# Antibody Fv design against a DUF3052 domain-containing protein

Target, a DUF3052 domain-containing protein: MPEKSVTQKLLFKETYTVLLLNEPENYRKTLGALPAKVTILTEANGLVDLAQVFITSKKEMEAALKKLRTSLKPSALLWLTYPKGTSKVKADINRDIIREYVEANGFKTVALISVEDTWSALRLKMV

Starting Fv, with each chain numbered sequentially: VH: EVQLQQSGPELVQPGASVKISCKTSGYNFTDLSIHWVKQSHGKSLEWIGGINPDNGVTSYKQSFKDKATLTVDKSSSTAYMELNSLTSEDSAVYYCATESGEYWGQGTLVTVSA VL: DILLTQSPAILSVSPGERVSFSCRASQSIDEVLHWFQQRINGSPRLLIEYASMSISGIPSRFSGSGSGTDFTLTINSVESEDIADYYCQQTFDKPYTFGSGTKLEIK

Modelled complex:
Amino acid sequence: MPEKSVTQKLLFKETYTVLLLNEPENYRKTLGALPAKVTILTEANGLVDLAQVFITSKKEMEAALKKLRTSLKPSALLWLTYPKGTSKVKADINRDIIREYVEANGFKTVALISVEDTWSALRLKMV
Amino acid sequence: EVQLQQSGPELVQPGASVKISCKTSGYNFTDLSIHWVKQSHGKSLEWIGGINPDNGVTSYKQSFKDKATLTVDKSSSTAYMELNSLTSEDSAVYYCATESGEYWGQGTLVTVSA
Amino acid sequence: DILLTQSPAILSVSPGERVSFSCRASQSIDEVLHWFQQRINGSPRLLIEYASMSISGIPSRFSGSGSGTDFTLTINSVESEDIADYYCQQTFDKPYTFGSGTKLEIK
Repeated sequence: MPEKSVTQKLLFKETYTVLLLNEPENYRKTLGALPAKVTILTEANGLVDLAQVFITSKKEMEAALKKLRTSLKPSALLWLTYPKGTSKVKADINRDIIREYVEANGFKTVALISVEDTWSALRLKMV
Repeated sequence: EVQLQQSGPELVQPGASVKISCKTSGYNFTDLSIHWVKQSHGKSLEWIGGINPDNGVTSYKQSFKDKATLTVDKSSSTAYMELNSLTSEDSAVYYCATESGEYWGQGTLVTVSA
Repeated sequence: DILLTQSPAILSVSPGERVSFSCRASQSIDEVLHWFQQRINGSPRLLIEYASMSISGIPSRFSGSGSGTDFTLTINSVESEDIADYYCQQTFDKPYTFGSGTKLEIK
């Protein structure tokens, strides 16, 4: 079976406005070809269809969720993207820490994907 | 390497209490919640509850709320479960695990005999 | 409480065969369903998390699929070391719950 692309795993769709926060250098290369008419923003300005936030610390996670509270459409997809335990990226967070925090603060974790060898992403829903 | 090492088997009389330890190593103890699971002989797994070692917050399955007490000792990186007022229905293997289920202790057999 | 129903209770197959394990949830749990292996006298071992995500160190012959209420664990070519009980677990909502398990036997 053909493997899904990163944008397919993240559920990008045509015409989406997508917010990328704290993305690593060259992440646009990792994303590859975008669906038609997708717009990428790097600042939370107006409502978006999908947000992907890169975090390496508890403080970044807390700040990002606070900032995004008013920037997401009700149907928007939210991904918290964090380093895999096997990566060389230094972090004070992991999936369990993220899950515990977000579920205590009005979210549920509903899916997990591997973005590529360095990064994993958890999808959140508002509760 | 992450390891969860549980205390050894317990043979106890009805009405007694037992305190099972789960000593962790290979990671920062306050980073991962510890959960406890019961498995009666030949039966499925039953979630008892969990504890966040950073802030001490617990959650329990309702049927265990008056049976089990979860605590932690940060200085020894050890989680504990105390089971009180033991009956034969409490005879089982008890596991500790990280919340994700990626790491499990070896299990502690508790046998309640008359 | 969210009930997980596993079927069948016992699967008996020959080495090299493809086998699938079923887990059905009593309500939607999105993808928050995990699969465990437990060999005799062993602790549970996480095989698949979030329905389909592979775990480091787990052989690639194990895969998972599903979303919502219906979930499947597949071993694409069974090996003798796969003799074990297999459990699904949901952590979508507390109390967390496990299925009753499926025993895999090798002919």

All structures and binding changes described here are computational predictions, not experimental observations.

## Trial 1

Heavy-chain Ser100Asn with light-chain Tyr50Phe/Phe92Ile is predicted to reduce binding sharply. In the starting design, Ser100 hydrogen-bonds to target Arg95 and Phe92 lies against target Lys108. Tyr50, in CDR-L2, hydrogen-bonds to target Thr109 and rests on Ala111, Leu112 and Leu122. Phenylalanine lacks its hydroxyl, which may matter, but the variant cannot be placed reliably. The starting design remains the incumbent.

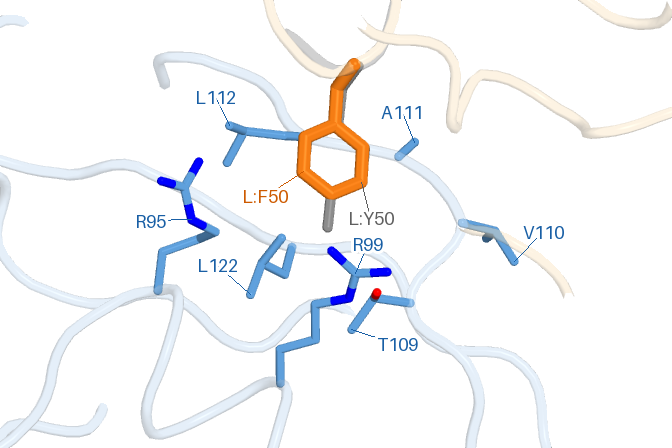
Light-chain Tyr50Phe near target Thr109, Ala111, Leu112 and Leu122, with the old side chain gray, the new one orange and target residues blue. These views use one predicted model apiece and draw its polar contacts as dashes; the text goes by what most predictions agree on, which may be fewer bonds.

## Trial 2

The call for light-chain Asp30Trp/Tyr50Arg is that predicted binding is far down. Tryptophan cannot keep the salt bridge from Asp30, in CDR-L1, to target Lys125, and arginine brings a charge to the greasy patch under Tyr50. Either could hurt, though no dependable pose emerges to show how.

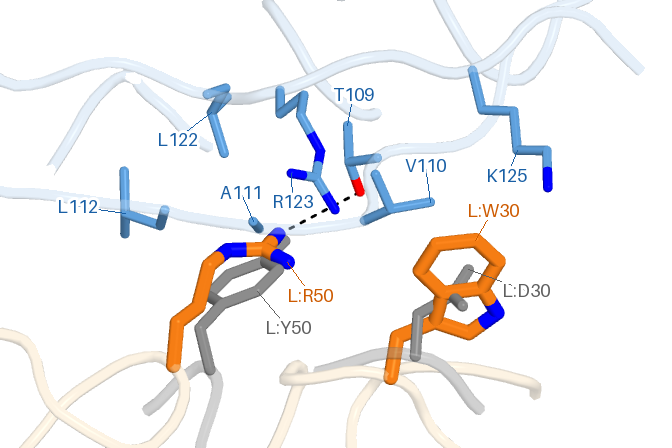
Light-chain Asp30Trp/Tyr50Arg with target Val110, Leu112, Leu122 and Lys125.

## Trial 3

Introduced together, heavy-chain Glu99Asp and light-chain Glu49Asp/Tyr50Ile give a badly compromised predicted affinity. Glu99 in CDR-H3 pairs with target Arg99, and framework Glu49 with target Arg95. Shorter acids may not reach, and isoleucine offers neither ring nor hydroxyl. With the binding mode unresolved, these remain inferences.

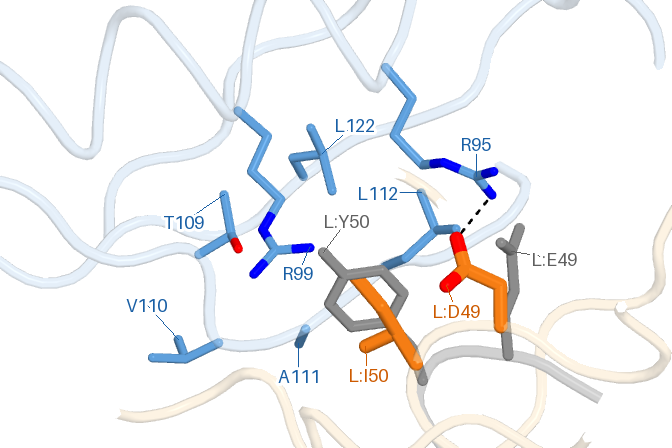
Light-chain Glu49Asp/Tyr50Ile with target Arg95, Thr109 and Leu112.

## Trial 4

Heavy-chain Glu99Asn with light-chain Phe92Tyr is predicted to enhance binding. Glu99 has a salt bridge to target Arg99 but sits close to the like charge of target Glu100. Neutral asparagine instead lies against target Asp96 and hydrogen-bonds to its backbone. Tyr92, in CDR-L3, keeps phenylalanine's packing and backbone hydrogen bond with target Lys108. Relief of repulsion is plausible, though neither change is isolated. This becomes the incumbent.

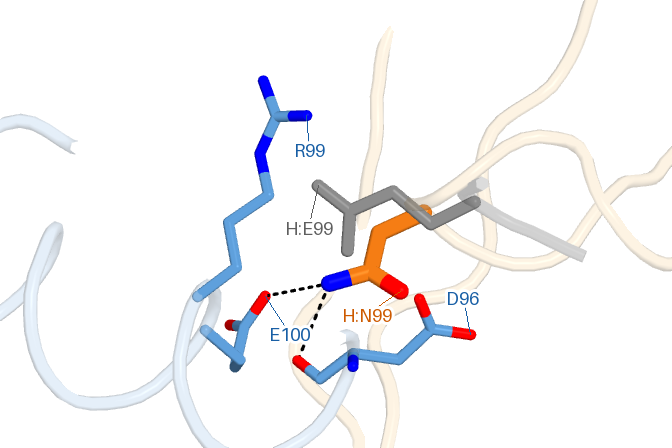
Heavy-chain Glu99Asn with target Asp96, Arg99 and Glu100.

## Trial 5

For light-chain Glu31Met/Ile55Trp/Tyr96Trp, predicted binding is far down. Met31 retains the backbone pairing with target Val110 and the contact with Ala111. Trp55 newly touches target Arg95, and light-chain Tyr50 gains contact with Val110. Tyr96 only grazes target Arg99 and Glu103, while Trp96 makes no lasting contact. These shifts do not explain so large a drop, and the incumbent stays.

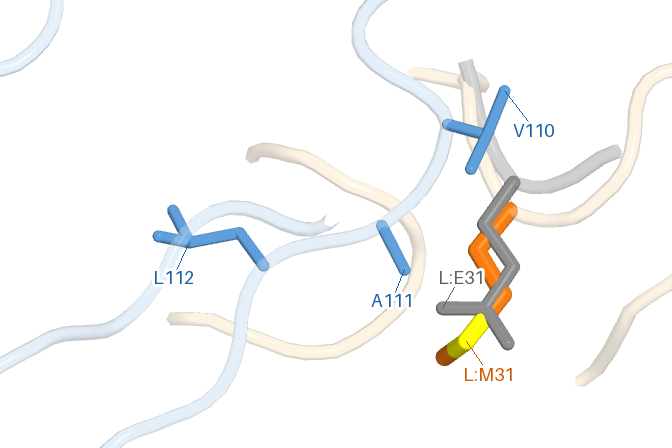
Light-chain Glu31Met with target Val110, Ala111 and Leu112.

## Trial 6

Adding heavy-chain Asn99Gln and light-chain Tyr50Arg/Met53Ile leaves modelled affinity severely compromised. Glutamine lengthens the amide that reaches target Asp96, isoleucine adds branching where Met53 lies on target Leu112 and Ile113, and arginine again replaces the ring at 50. The pose is too uncertain to tell these effects apart.

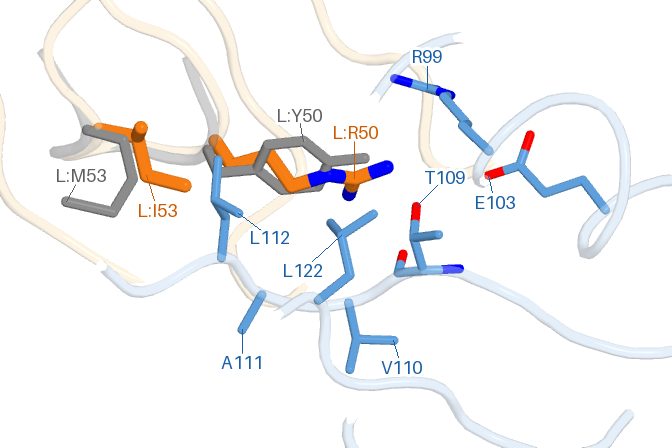
Light-chain Tyr50Arg/Met53Ile, overlaid on the incumbent's pose, with target Thr109, Ala111, Leu112 and Leu122.

## Trial 7

Light-chain Asp30Glu/Tyr50His/Met53Leu is predicted to reduce binding greatly. Glu30 keeps the salt bridge to target Lys125, and Leu53 stays on target Leu112 while trading Ile113 for Ser114. His50 still touches target Ala111 and Leu112 but loses Leu122 and the Thr109 hydrogen bond. The smaller ring probably cannot span the patch that tyrosine covers. The incumbent stands.

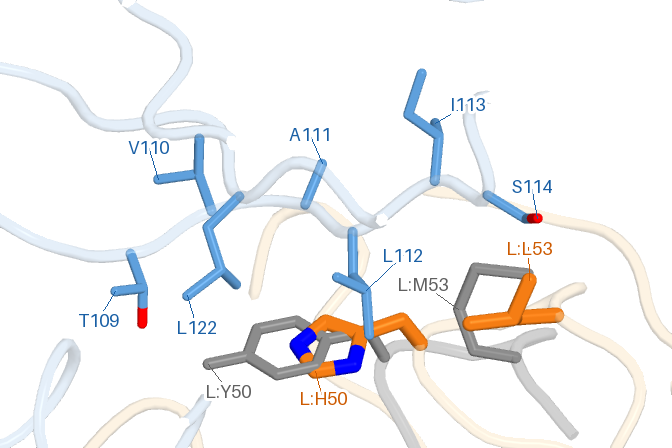
Light-chain Tyr50His/Met53Leu with target Thr109, Leu112, Ser114 and Leu122.

## Trial 8

The call for heavy-chain Leu32Asn with light-chain Asp30Glu/Met53Glu is that predicted binding is up. Asn32, in CDR-H1, adds a hydrogen bond to target Asp96, which leucine merely touches. The longer Glu30 pairs with target Arg123 as well as Lys125. Glu53 preserves methionine's packing on target Leu112 and Ile113 and hydrogen-bonds to the Ser114 backbone. Each adds a polar contact without giving up packing, so any could contribute. All carry forward.

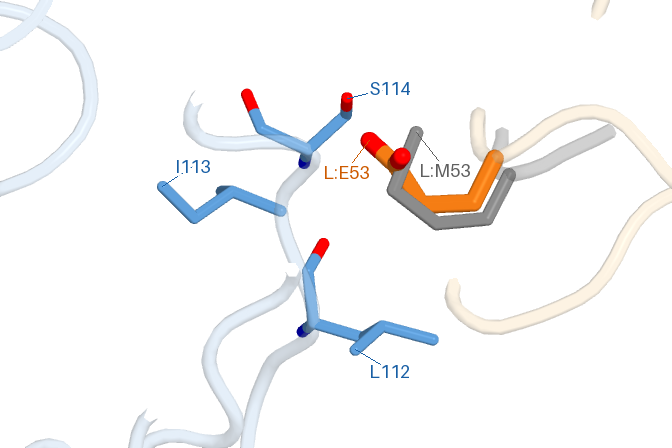
Light-chain Met53Glu with target Leu112, Ile113 and Ser114.

## Trial 9

With heavy-chain Ser33Thr and light-chain Glu31Phe/Tyr96Val, predicted affinity is compromised. Thr33 keeps serine's hydrogen bond to target Glu100, and Phe31 keeps the contacts with target Val110 and Ala111. Tyr96 hydrogen-bonds to target Arg99 in this incumbent, which valine cannot do. That loss may contribute, and the changes are dropped.

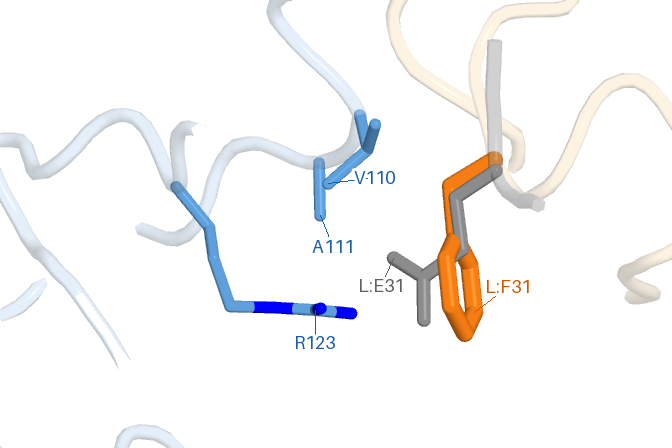
Light-chain Glu31Phe with target Val110, Ala111 and Arg123.

## Trial 10

Heavy-chain Asn99Asp/Gly101Met with light-chain Val32Thr is predicted to reduce binding. Asn99 only brushes the target helix in the incumbent. Aspartate restores a salt bridge to target Arg99 but crowds the negative charges of Asp96 and Glu100, and light-chain Thr91 loses a hydrogen bond to Arg99. Position 101 has no stable contact before or after, and Thr32 stays on target Val110. Repulsion likely outweighs the bridge. The incumbent holds.

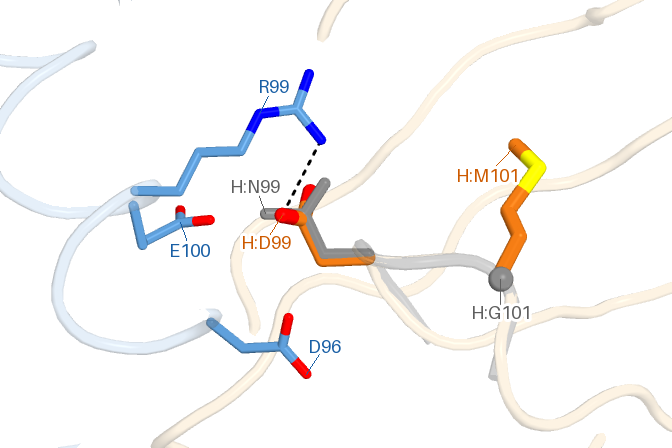
Heavy-chain Asn99Asp/Gly101Met with target Asp96, Arg99 and Glu100.

## Trial 11

For heavy-chain Asn32Tyr/Gly101Met with light-chain Glu31Gln, predicted binding is up. Tyr32 gives up the hydrogen bond to target Asp96 but spreads its ring across Asp96, Ile97 and Glu100. Heavy-chain Asn99 regains its bond to the Asp96 backbone, while light-chain Thr91 loses its backbone bond to target Arg99. Gln31 keeps glutamate's contacts, and Met101 stays off the target. Broader helix coverage is a plausible, unisolated cause. This is the new incumbent.

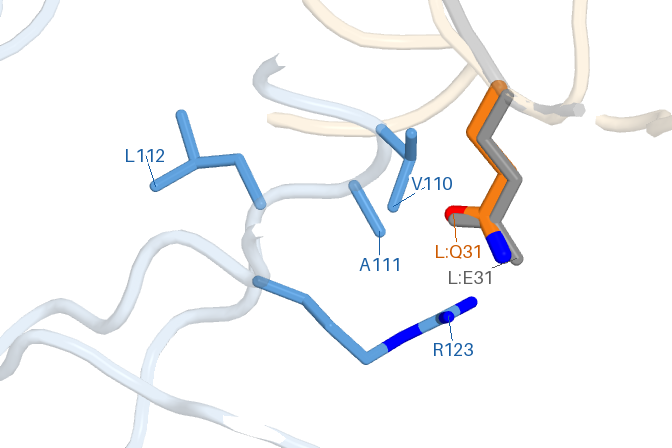
Light-chain Glu31Gln with target Val110, Ala111, Leu112 and Arg123.

## Trial 12

Introduced into the incumbent, heavy-chain Asn52Asp/Glu102Asp gives a much lower predicted affinity. In CDR-H2, the hydrogen bond from Asn52 to target Glu100 gives way to facing negative charges. Asp102 keeps the salt bridge to target Arg95 but lies near Asp96. Heavy-chain Tyr32 loses contact with Glu100, and Asn99 loses its hydrogen bonds. Repulsion seems to loosen the hold on the helix, despite a salt bridge regained between light-chain Glu30 and target Arg123. Neither change is kept.

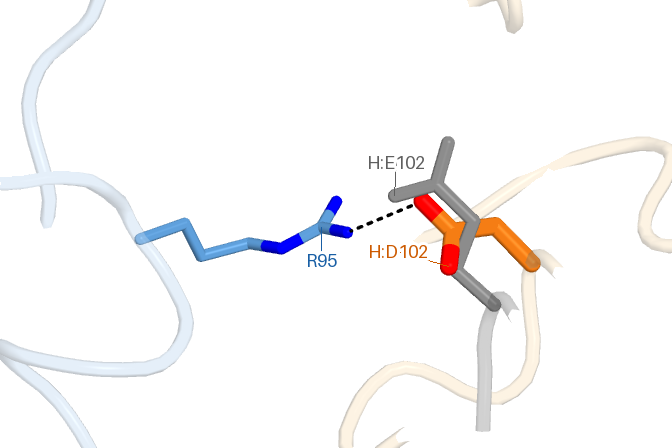
Heavy-chain Glu102Asp with target Arg95.

## Trial 13

Heavy-chain Ser33Gly with light-chain Tyr50Lys/Tyr96Gln is predicted to reduce binding steeply. Glycine removes the hydroxyl that bonds to target Glu100, lysine puts a flexible, charged chain on the hydrophobic patch, and glutamine replaces a ring that skims target Arg99 and Glu103. No trustworthy pose results, so the cause stays open and the incumbent remains.

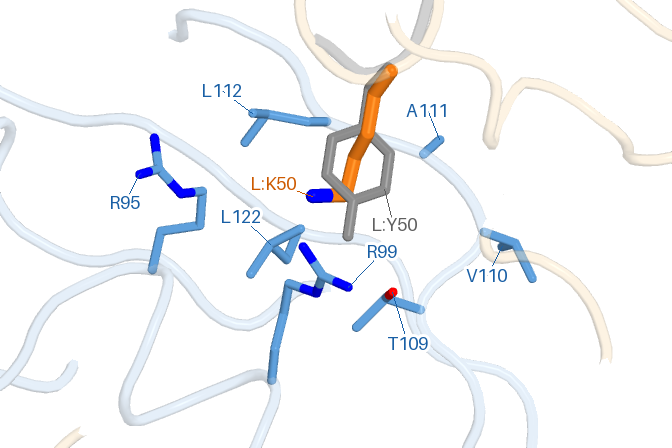
Light-chain Tyr50Lys, overlaid on the incumbent's pose, with target Thr109, Ala111, Leu112 and Leu122.

## Trial 14

The call for heavy-chain Asp31Glu/Ser100Asn with light-chain Glu30Val is that predicted binding is far down. Glu31 loses aspartate's salt bridge to target Lys58, and Val30 loses the one to target Lys125. Asn100 keeps a hydrogen bond to target Asp96 but not to Arg95. Heavy-chain Tyr32 shifts from target Glu100 to bond with Asn94, and heavy-chain Ser33 loses its backbone bond to Glu100. The combined polar losses probably explain the drop, and the incumbent stays.

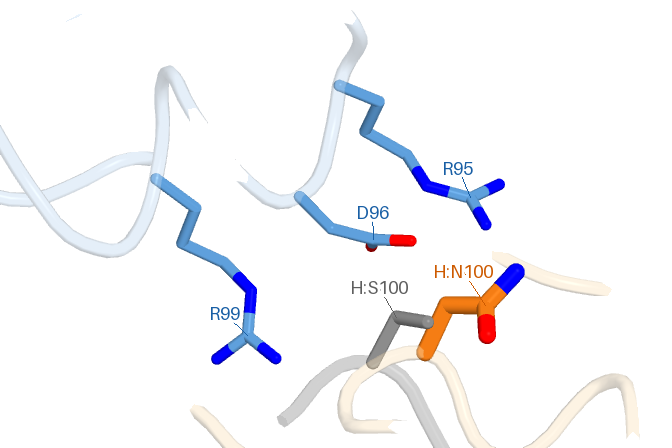
Heavy-chain Ser100Asn with target Arg95, Asp96 and Arg99.

## What the target favors

The best design comes from trial 11 and carries heavy-chain Leu32Tyr/Glu99Asn/Gly101Met and light-chain Asp30Glu/Glu31Gln/Met53Glu/Phe92Tyr. It is predicted to bind far better than the start, with a confidently modelled interface.

Final sequence: VH: EVQLQQSGPELVQPGASVKISCKTSGYNFTDYSIHWVKQSHGKSLEWIGGINPDNGVTSYKQSFKDKATLTVDKSSSTAYMELNSLTSEDSAVYYCATNSMEYWGQGTLVTVSA VL: DILLTQSPAILSVSPGERVSFSCRASQSIEQVLHWFQQRINGSPRLLIEYASESISGIPSRFSGSGSGTDFTLTINSVESEDIADYYCQQTYDKPYTFGSGTKLEIK

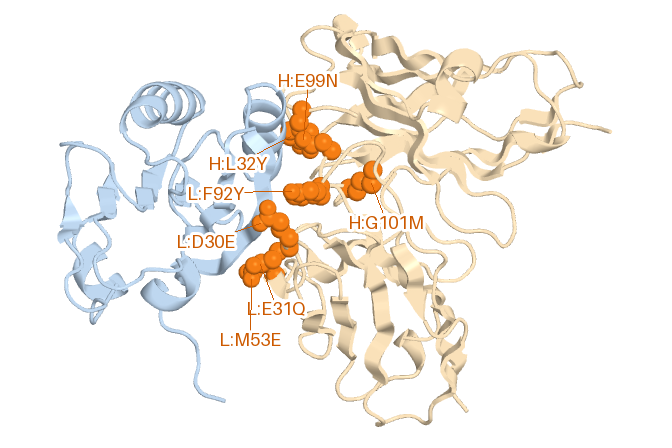
The whole final complex, with the target pale blue, the binder pale orange and side chains that differ from the start as orange spheres.

Along the target strand from Lys108 to Ser114, the predictions favor tyrosine at light-chain 50, which combines a hydrogen bond with hydrophobic coverage. Every variant replacing it fares far worse, although none changes it alone. Light-chain 31 pairs through its backbone, with polar Gln or Glu in the favored designs. Glu53 and Tyr92 hold the strand's ends.

At the target helix, the predictions favor neutral hydrogen-bonding residues facing Asp96 and Glu100: heavy-chain Ser33, Asn52, Asn99 and Ser100, with Tyr32 lying across the surface. Acids suit the positions that reach basic target residues: heavy-chain Asp31 to Lys58, heavy-chain Glu102 and light-chain Glu49 to Arg95, light-chain Glu30 to Lys125, and light-chain Asp93 to Lys108.

The predictions argue against acids at heavy-chain 52 or 99, hydrophobic residues at light-chain 30 and, more tentatively, hydrophobic residues at light-chain 31 or replacing light-chain Tyr96.